User: The target is a DUF2442 domain-containing protein from Pseudomonadota: MHTHANAEEDRTPEIIPPITPSAPWRVREVEPRPQFRLWVRFNDGTEGDVDMAGLVRSSGAGVFAALRDEMLFRQVRLECGAVTWPGDLDLAPDAMYEAIKVHGEWVVE

The starting binder is an antibody Fv: VH: QVQLVQSGAEVKKPGESLKISCKGSGYTSTYDSIGWVRQKPGKGLEWVGIIFLDDGVTRYSPSFQGLVTFSADKSSSTAYLQWSSLQASDTAIYYCARGVIGSPVSGMEVWGQGTTVTVSS VL: QSVLTQPPSASGTPGQRVTISCSGGSSTIEKGYVNWYQQLPATAPKLLIYNNDRRPSGVSDRFSGSKSGTSASLAISGLQSVDEADYFCAALDTSTAVILFGGGTKLTVL

A model of the two together, with the target as the first chain:
Amino acid sequence: MHTHANAEEDRTPEIIPPITPSAPWRVREVEPRPQFRLWVRFNDGTEGDVDMAGLVRSSGAGVFAALRDEMLFRQVRLECGAVTWPGDLDLAPDAMYEAIKVHGEWVVE
Amino acid sequence: QVQLVQSGAEVKKPGESLKISCKGSGYTSTYDSIGWVRQKPGKGLEWVGIIFLDDGVTRYSPSFQGLVTFSADKSSSTAYLQWSSLQASDTAIYYCARGVIGSPVSGMEVWGQGTTVTVSS
Amino acid sequence: QSVLTQPPSASGTPGQRVTISCSGGSSTIEKGYVNWYQQLPATAPKLLIYNNDRRPSGVSDRFSGSKSGTSASLAISGLQSVDEADYFCAALDTSTAVILFGGGTKLTVL
Repeated sequence: MHTHANAEEDRTPEIIPPITPSAPWRVREVEPRPQFRLWVRFNDGTEGDVDMAGLVRSSGAGVFAALRDEMLFRQVRLECGAVTWPGDLDLAPDAMYEAIKVHGEWVVE
Repeated sequence: QVQLVQSGAEVKKPGESLKISCKGSGYTSTYDSIGWVRQKPGKGLEWVGIIFLDDGVTRYSPSFQGLVTFSADKSSSTAYLQWSSLQASDTAIYYCARGVIGSPVSGMEVWGQGTTVTVSS
Repeated sequence: QSVLTQPPSASGTPGQRVTISCSGGSSTIEKGYVNWYQQLPATAPKLLIYNNDRRPSGVSDRFSGSKSGTSASLAISGLQSVDEADYFCAALDTSTAVILFGGGTKLTVL
């Protein structure tokens, strides 16, 4: 099953482009933290926290309800600059980047 | 340099209790977890379970549920594996391991040297 | 119940490329993330590959991981006598939230 929180903005083109800068909103590092939090760092060195507790614990969690199992939540990884979990669950890196850039964190609701 | 140092070898009789330790030193993250892995003589690796040091949450392999208990002391960076009543089938080497930074359940990067537990009557 | 299956042995000569397979299922290998461990005689295991294909710092690029469907592979290129060891795959079973190890593969360098 393939589920996305938001669409990935950049796609690899079919042709080989000239050298281009990496998109700044692509996530380069992710670490799971207690209580459904993440620490992330982006291509441009911006870093901050993502607080998923409200989303994961809510009755409206939807597909993210599976992450209530801490073993699964801590299986977080990066795919193509996006924070991803098993079952193709992911977070939009551009929304995350904007929230962290403006507020130092992203509280996901 | 992160290291995990385990307590020394133990020789016990069936029915006795035992608590072995796994102490972290060097750089350690407060967000680490400690996994426990058993290896019986001449056999492969078996996951015993995991304890998350930040909040004390545990997960046991079904094969070990009710047979062992994990605990931890965050202030000394020490995790413990405990039996209330050892059996001969518990004879094995027990490893502790620490997860990869940022994804502790995705890989056990740092391993202790192992504690040999021998249970014989 | 879920099982990760590895061949019990593998062999190669110095300089060759050897692959070790790990067969599982949908909830383990296909949807999960696969790790690989090396265990030299009388030593603790060492992480070689995590998250399917990532190498920890200090692991030679002669080691690589991949997966396709419900099968994963560890490849060792430029085989050396020091690679003679037991190799284990591991994965979190996403349906039960437990970590499984494969039975191990004893690699002999001829």

How does it sit on the target?

Expert: All structures and binding outcomes here are computed, not measured. H: and L: mark the binder's heavy and light chains, and target residues have no prefix. Numbering runs sequentially along each chain, without an antibody scheme.

The binder surrounds M71 with H:W47, H:I50, H:F52, H:R59, H:V105, L:L92, L:A97 and L:I99. Salt bridges join H:D54 to R74 and H:R59 to D69, while H:D55 sits near the like-charged E70. On the flanks, H:Y31 lies against R33 and P34, and L:Y33 against Q75, R77 and P86.

User: H:G102 grazes V30, P32 and V76, and L:T94 rests on L72 and P86. Is a design with H:G102D and L:T94V worth synthesizing for tighter binding?

Expert: No, it is predicted to bind worse. No reliable pose emerges, so contacts cannot explain why. Aspartate may strain a loop that needs glycine's flexibility, but either mutation could be responsible.

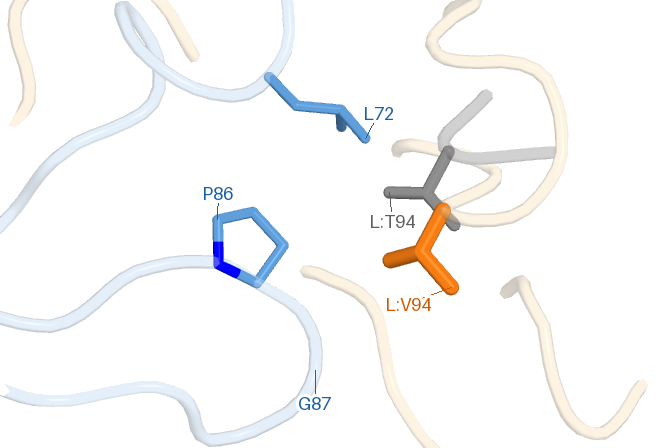
L:T94V beside L72, P86 and G87, with the old side chain gray, the new one orange and target residues blue. These views use one predicted model apiece and draw its polar contacts as dashes; only those that persist from model to model count as bonds in the text.

User: H:F52 lies against M71 and R74, while L:K31 brushes P86 and G87. With H:F52Y and L:K31V, would the complex be more or less stable?

Expert: Much less stable, by prediction, and the binder has no trustworthy placement. Tyrosine's added hydroxyl may fit poorly beside M71, though its effect is not isolated.

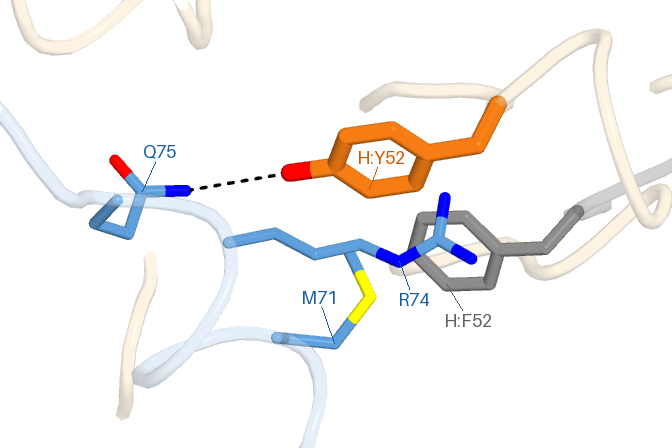
H:F52Y with M71, R74 and Q75.

User: H:S103 skims R74 and V76, and H:V105 contacts M71, R74 and Q75. What do H:S103R and H:V105S do to the strength of the complex?

Expert: They are expected to weaken it greatly, leaving the pose uncertain. Plausibly, serine gives up nonpolar contact while arginine brings positive charge near R74 and R77.

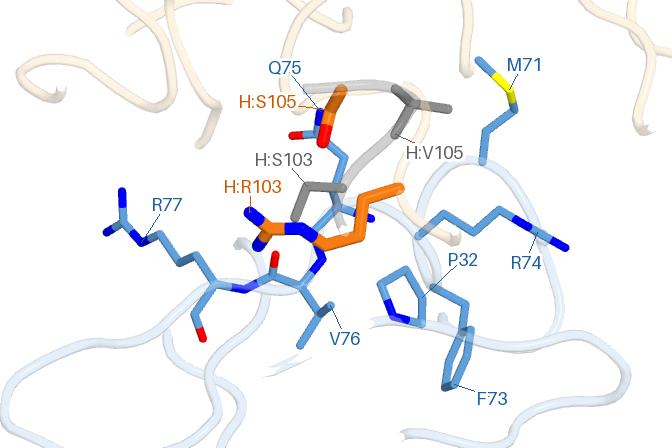
H:S103R and H:V105S laid onto the parent pose, near M71, R74, Q75 and R77.

User: H:V57 only just reaches E70, and H:S103 still skims R74 and V76. Is H:V57L with H:S103N an upgrade?

Expert: Yes, a predicted upgrade, and it becomes the parent sequence for further mutations. In a shifted pose, H:L57 meets E70, M71 and R74, and H:N103 meets R77. H:D55 gains P34 and L:N51 hydrogen-bonds to R77, while H:W47 and L:I99 leave M71 and H:V105 leaves R74. Leucine's longer reach may help, though credit belongs to the pair.

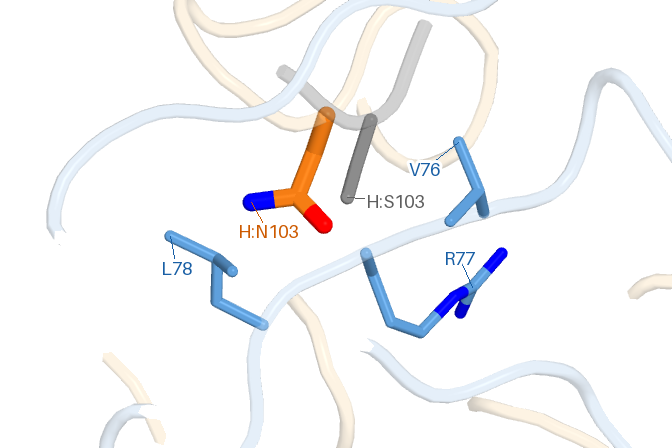
H:S103N near V76, R77 and L78, with the old binder laid onto the new pose.

User: H:F52 covers M71 and R74. H:D55, still near E70, now touches P34 and forms a salt bridge with R74. Where does H:F52H with H:D55S land relative to the parent sequence?

Expert: Far below it in the predictions, with no dependable pose. A smaller, more polar ring and a missing charge probably undermine the hold on M71 and R74.

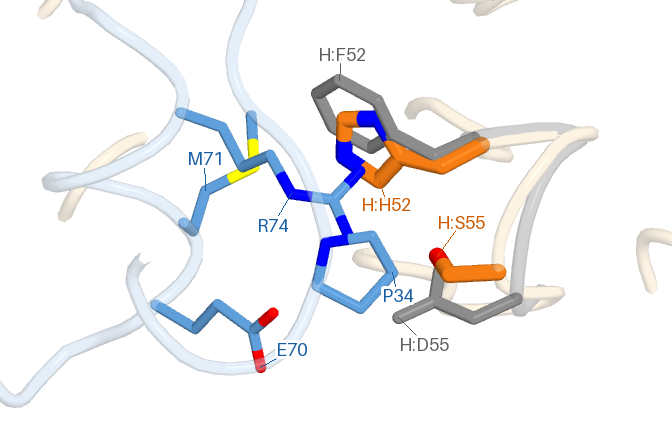
H:F52H and H:D55S laid onto the parent pose, with P34, E70, M71 and R74.

User: H:I50 touches M71, and L:N51 hydrogen-bonds to R77. How would you describe the impact of H:I50G and L:N51I on binding?

Expert: Negative, as modelled. Glycine makes no lasting contact and isoleucine only grazes R77, although L:A97 picks up L72. Losing both nonpolar cover and a hydrogen bond likely outweighs that gain.

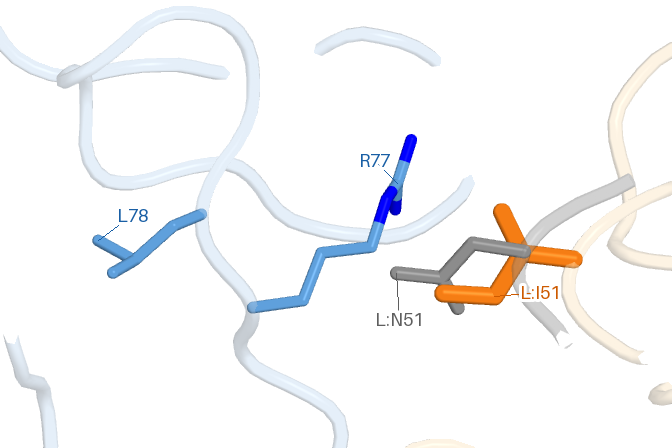
L:N51I beside R77 and L78.

User: H:S106 hydrogen-bonds to R77, and L:R54 brushes E79. Would H:S106G with L:R54K be worth making?

Expert: Probably not, as predicted binding looks unchanged. Glycine loses the hydrogen bond, and lysine brushes E79 as arginine does. The serine's bond seems dispensable, perhaps because water can replace it.

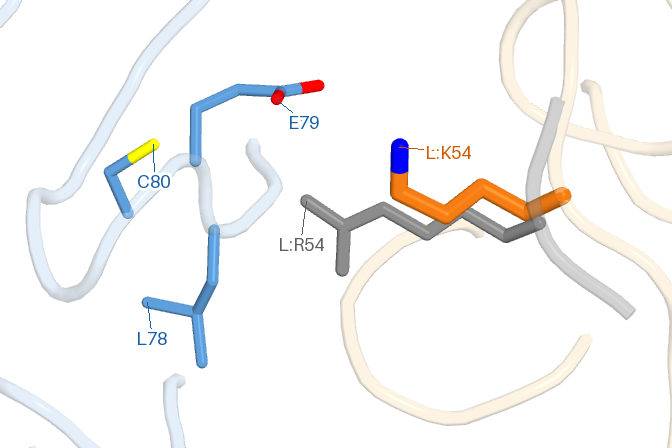
L:R54K near L78, E79 and C80.

User: H:L57 lies across E70, M71 and R74, and L:L92 against Q75 and P86. Would H:L57R and L:L92Q make the complex more or less stable?

Expert: Far less stable, the prediction says, with no convincing pose. Both leucines give way to polar side chains, which may spoil their packing, and arginine could also repel R74.

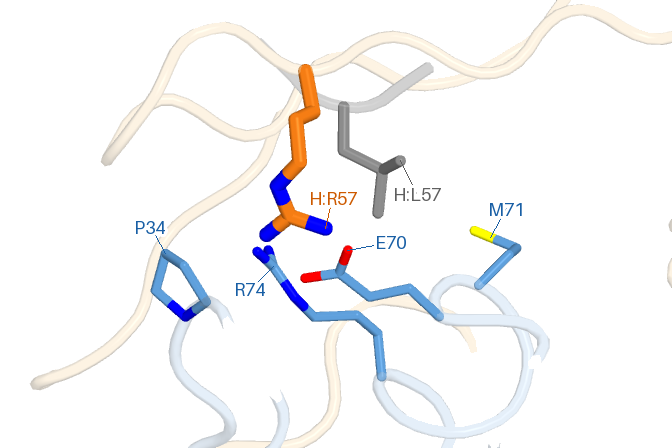
H:L57R laid onto the parent pose, among P34, E70, M71 and R74.

User: H:F52 contacts M71 and R74, H:D54 touches P34 and pairs with R74, H:N103 meets R77, and L:K31 skims P86 and G87. What do H:F52W, H:D54F, H:N103Y and L:K31T do to binding strength?

Expert: Nothing notable is predicted, so the parent sequence stays. H:W52 keeps both partners, H:F54 rests on P34 and R74, H:Y103 reaches L78, and L:T31 forms a backbone-to-backbone hydrogen bond with G87. H:D55 loses P34. The new contacts may offset the lost salt bridge, or that bridge may matter little.

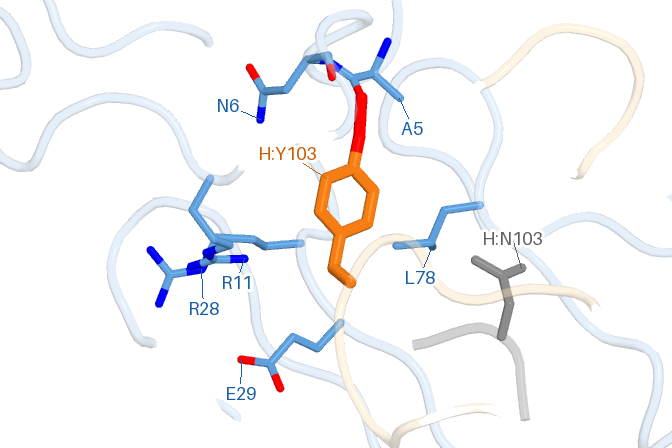
H:N103Y near R28, E29 and L78, with the old binder laid onto the new pose.

User: L:Y33 rests on R77 and P86, and L:R54 lightly touches E79. Is L:Y33E with L:R54F an upgrade?

Expert: No, a predicted downgrade. Glutamate lies against R77 and forms a salt bridge, but gives up P86. Phenylalanine finds no steady partner, and L:N51 loses its bond to R77. An added charge pair apparently cannot make up for these losses.

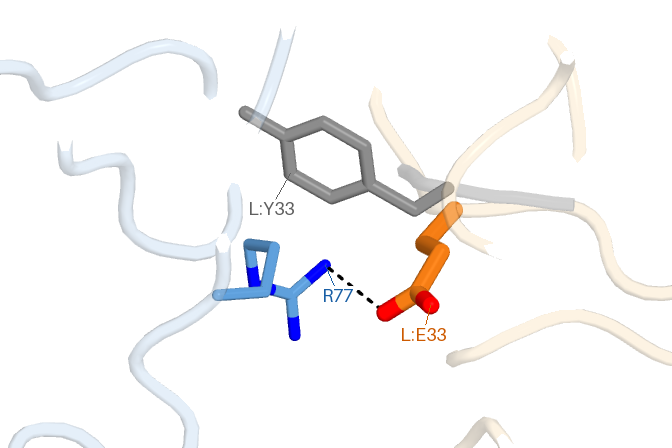
L:Y33E beside R77, with the old binder laid onto the new pose.

User: H:D54 has P34 and its salt bridge to R74, and H:S106 bonds to R77. Where do H:D54N and H:S106R put the design relative to the parent sequence?

Expert: On par, as computed. Asparagine only skims P34 and R74, and arginine holds no contact. The bridge from H:D54 looks expendable, possibly because H:D55 also pairs with R74.

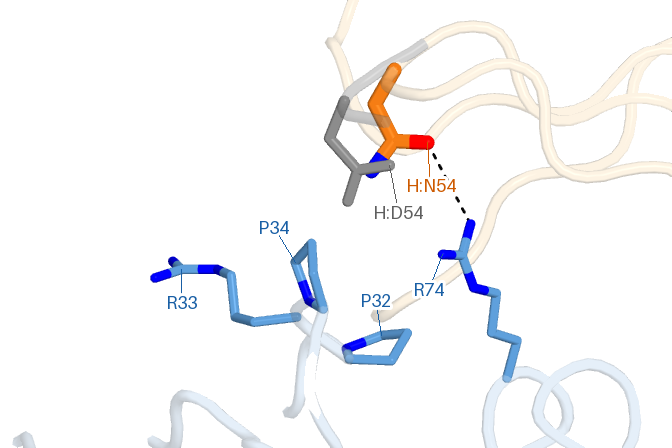
H:D54N with P32, R33, P34 and R74.

User: H:D55 touches P34 and pairs with R74 near E70, while H:L57 spans E70, M71 and R74. What impact do H:D55L and H:L57R have?

Expert: A negative one, by prediction. The pose shifts, with H:L55 against E70 and H:R57 scarcely reaching it. H:V105 gains M71, L:Y33 gains Q75, L:L92 loses P86, and the L:N51 bond to R77 now involves backbone. Removing the repulsion with E70 seems not to repay the lost contacts with R74 and M71.

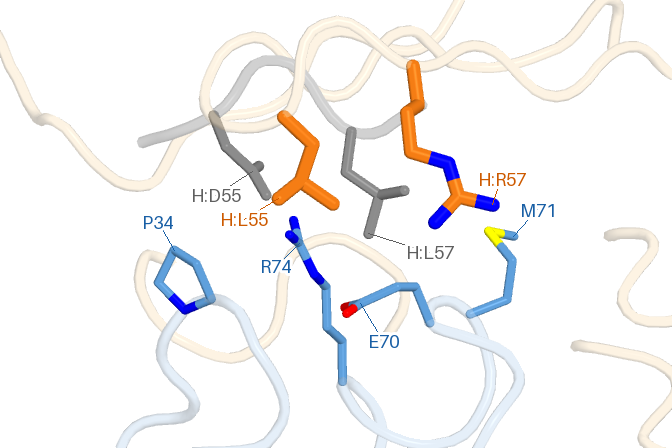
H:D55L and H:L57R beside P34, E70, M71 and R74.

User: H:D54 engages P34 and R74, H:N103 and H:S106 both meet R77, and L:A97 touches M71. Is a design with H:D54M, H:N103Y, H:S106E and L:A97G worth synthesizing?

Expert: Probably not, since modelled binding is about the same. H:M54 keeps P34, H:Y103 finds P32, H:E106 has no stable contact, and L:G97 grazes D69 and M71. These three heavy-chain positions again appear tolerant.

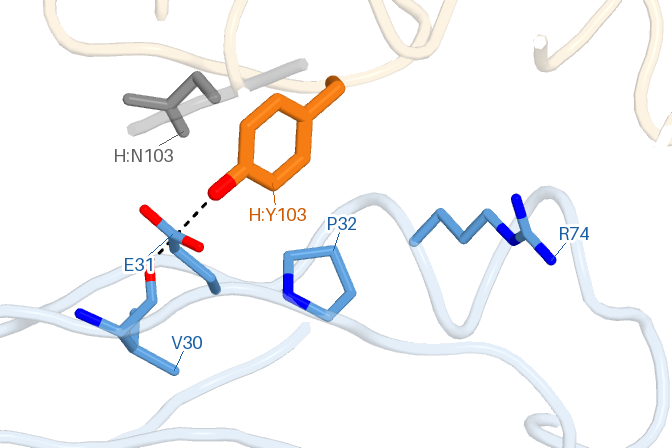
H:N103Y near V30, E31, P32 and R74, with the old binder laid onto the new pose.

User: L:T94 sits on P86, and L:A97 on M71. If L:T94I and L:A97V go in, is the complex more or less stable?

Expert: More stable in the prediction, making this the parent sequence. L:V97 contacts M71, L72 and Q75, whereas L:I94 only brushes P86 and G87. Valine's extra methyl groups plausibly fill space along the target helix, though neither mutation appears alone.

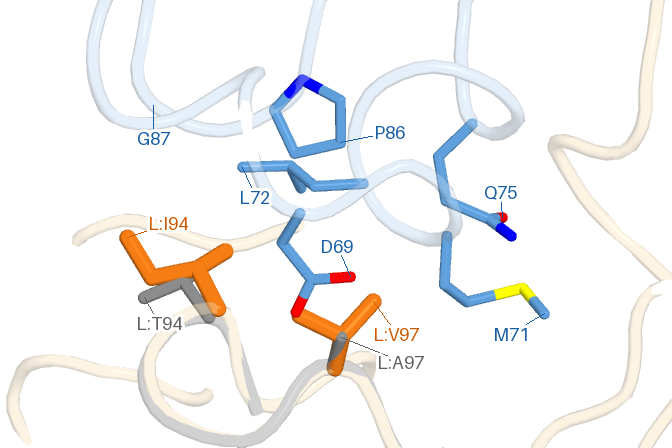
L:A97V and L:T94I near M71, L72, Q75 and P86, with the old binder laid onto the new pose.

User: H:F52 meets M71 and R74, and L:Y33 meets R77 and P86. What do H:F52W and L:Y33R do to the complex?

Expert: They are predicted to weaken it. Tryptophan keeps both contacts in a shifted pose. L:R33 lies against R77, W85 and P86 and hydrogen-bonds to the Q75 backbone. L:V97 gains D69, and H:D54 loses P34. Because an earlier design tolerates H:F52W, the likelier cause is arginine's positive charge beside R77.

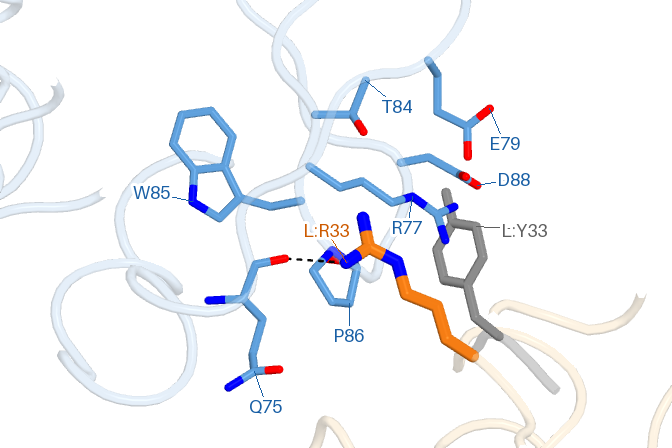
L:Y33R among Q75, R77, W85 and P86.

User: H:Y31 touches R33, H:D55 engages P34 and R74, H:L57 spans E70, M71 and R74, and L:Y33 covers R77 and P86. Are H:Y31E, H:D55I, H:L57H and L:Y33M an upgrade together?

Expert: No, a large predicted downgrade. H:E31 loses contact, H:I55 grazes E70, H:H57 hydrogen-bonds to E70, and L:M33 keeps only R77. As the pose moves, H:W47 and H:V105 gain M71, and H:V105 makes a backbone hydrogen bond with Q75. However, L:N51 loses its bond to R77 and L:L92 leaves P86. The damage is probably cumulative.

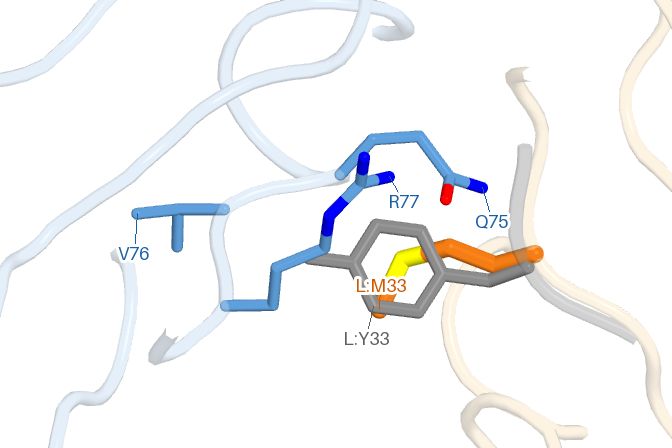
L:Y33M near Q75, V76 and R77, with the old binder laid onto the new pose.

User: Neither H:G56 nor L:T28 consistently touches the target. Where does a design with H:G56S and L:T28N land?

Expert: Above the parent sequence by prediction, and it takes over that role. Neither new residue makes steady contact, although H:Y31 gains E31. The contacts do little to explain this result, which may reflect a subtle change in loop shape.

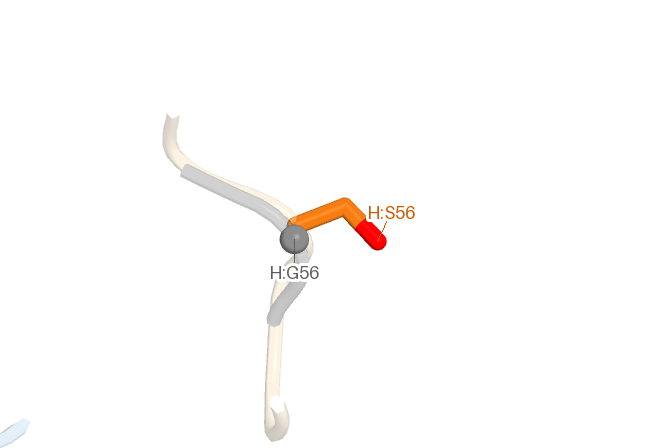
H:G56S, with no target residue close enough to draw.

User: H:S33, H:G99 and H:I101 have no steady contact in this parent sequence, while H:D54 touches P34 and pairs with R74. How would you describe the impact of H:S33A, H:D54Y, H:G99I and H:I101P?

Expert: Positive, as modelled, and all four are kept. The pose shifts, H:P101 settles on P32, and H:Y54 rests on P34 without the salt bridge. H:A33 and H:I99 have no lasting target contact. H:S29 loses a hydrogen bond to E31, H:D55 loses P34, and L:Y33 loses P86. Adding proline and replacing glycine may stiffen CDR-H3, but the contributions cannot be separated.

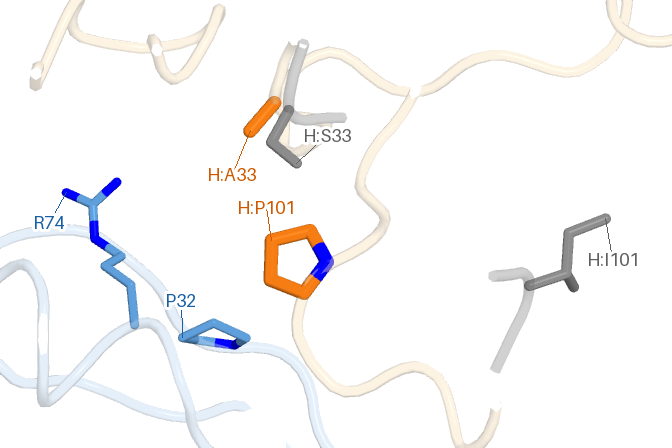
H:I101P and H:S33A with P32 and R74, the old binder laid onto the new pose.

User: Which design is best overall?

Expert: That last one, which has a confidently modelled interface and is predicted to bind far better than the start: VH: QVQLVQSGAEVKKPGESLKISCKGSGYTSTYDAIGWVRQKPGKGLEWVGIIFLYDSLTRYSPSFQGLVTFSADKSSSTAYLQWSSLQASDTAIYYCARIVPGNPVSGMEVWGQGTTVTVSS VL: QSVLTQPPSASGTPGQRVTISCSGGSSNIEKGYVNWYQQLPATAPKLLIYNNDRRPSGVSDRFSGSKSGTSASLAISGLQSVDEADYFCAALDISTVVILFGGGTKLTVL

It carries H:S33A, H:D54Y, H:G56S, H:V57L, H:G99I, H:I101P, H:S103N, L:T28N, L:T94I and L:A97V.

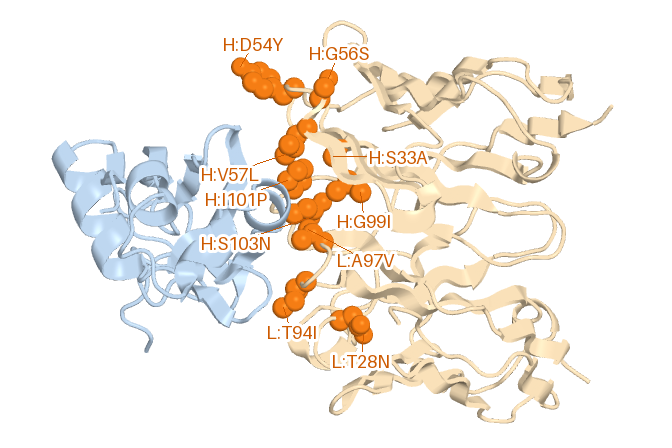
The final complex, with the target pale blue, the binder pale orange and side chains that differ from the start as orange spheres.

User: What does this target want from a binder?

Expert: The predictions favor a nonpolar cradle around M71, built from H:I50, H:F52, H:L57 and L:V97, with salt bridges from H:R59 to D69 and H:D55 to R74. They favor rings along the stretch from E31 to P34, supplied by H:Y31, H:Y54 and H:P101. On the other flank they favor a neutral aromatic, L:Y33, against R77, and the aliphatic L:L92 and L:I94 at P86.

Designs fare worse when they strip the side chain from H:I50, put tyrosine or histidine at H:52, make H:57 polar or charged, remove the acid at H:55, or replace L:Y33 with either charge. H:54 and H:106 tolerate varied chemistry. Since the mutations all come in groups, these preferences are inferences, but the predictions generally favor preserving nonpolar packing over trading it for a new hydrogen bond or salt bridge.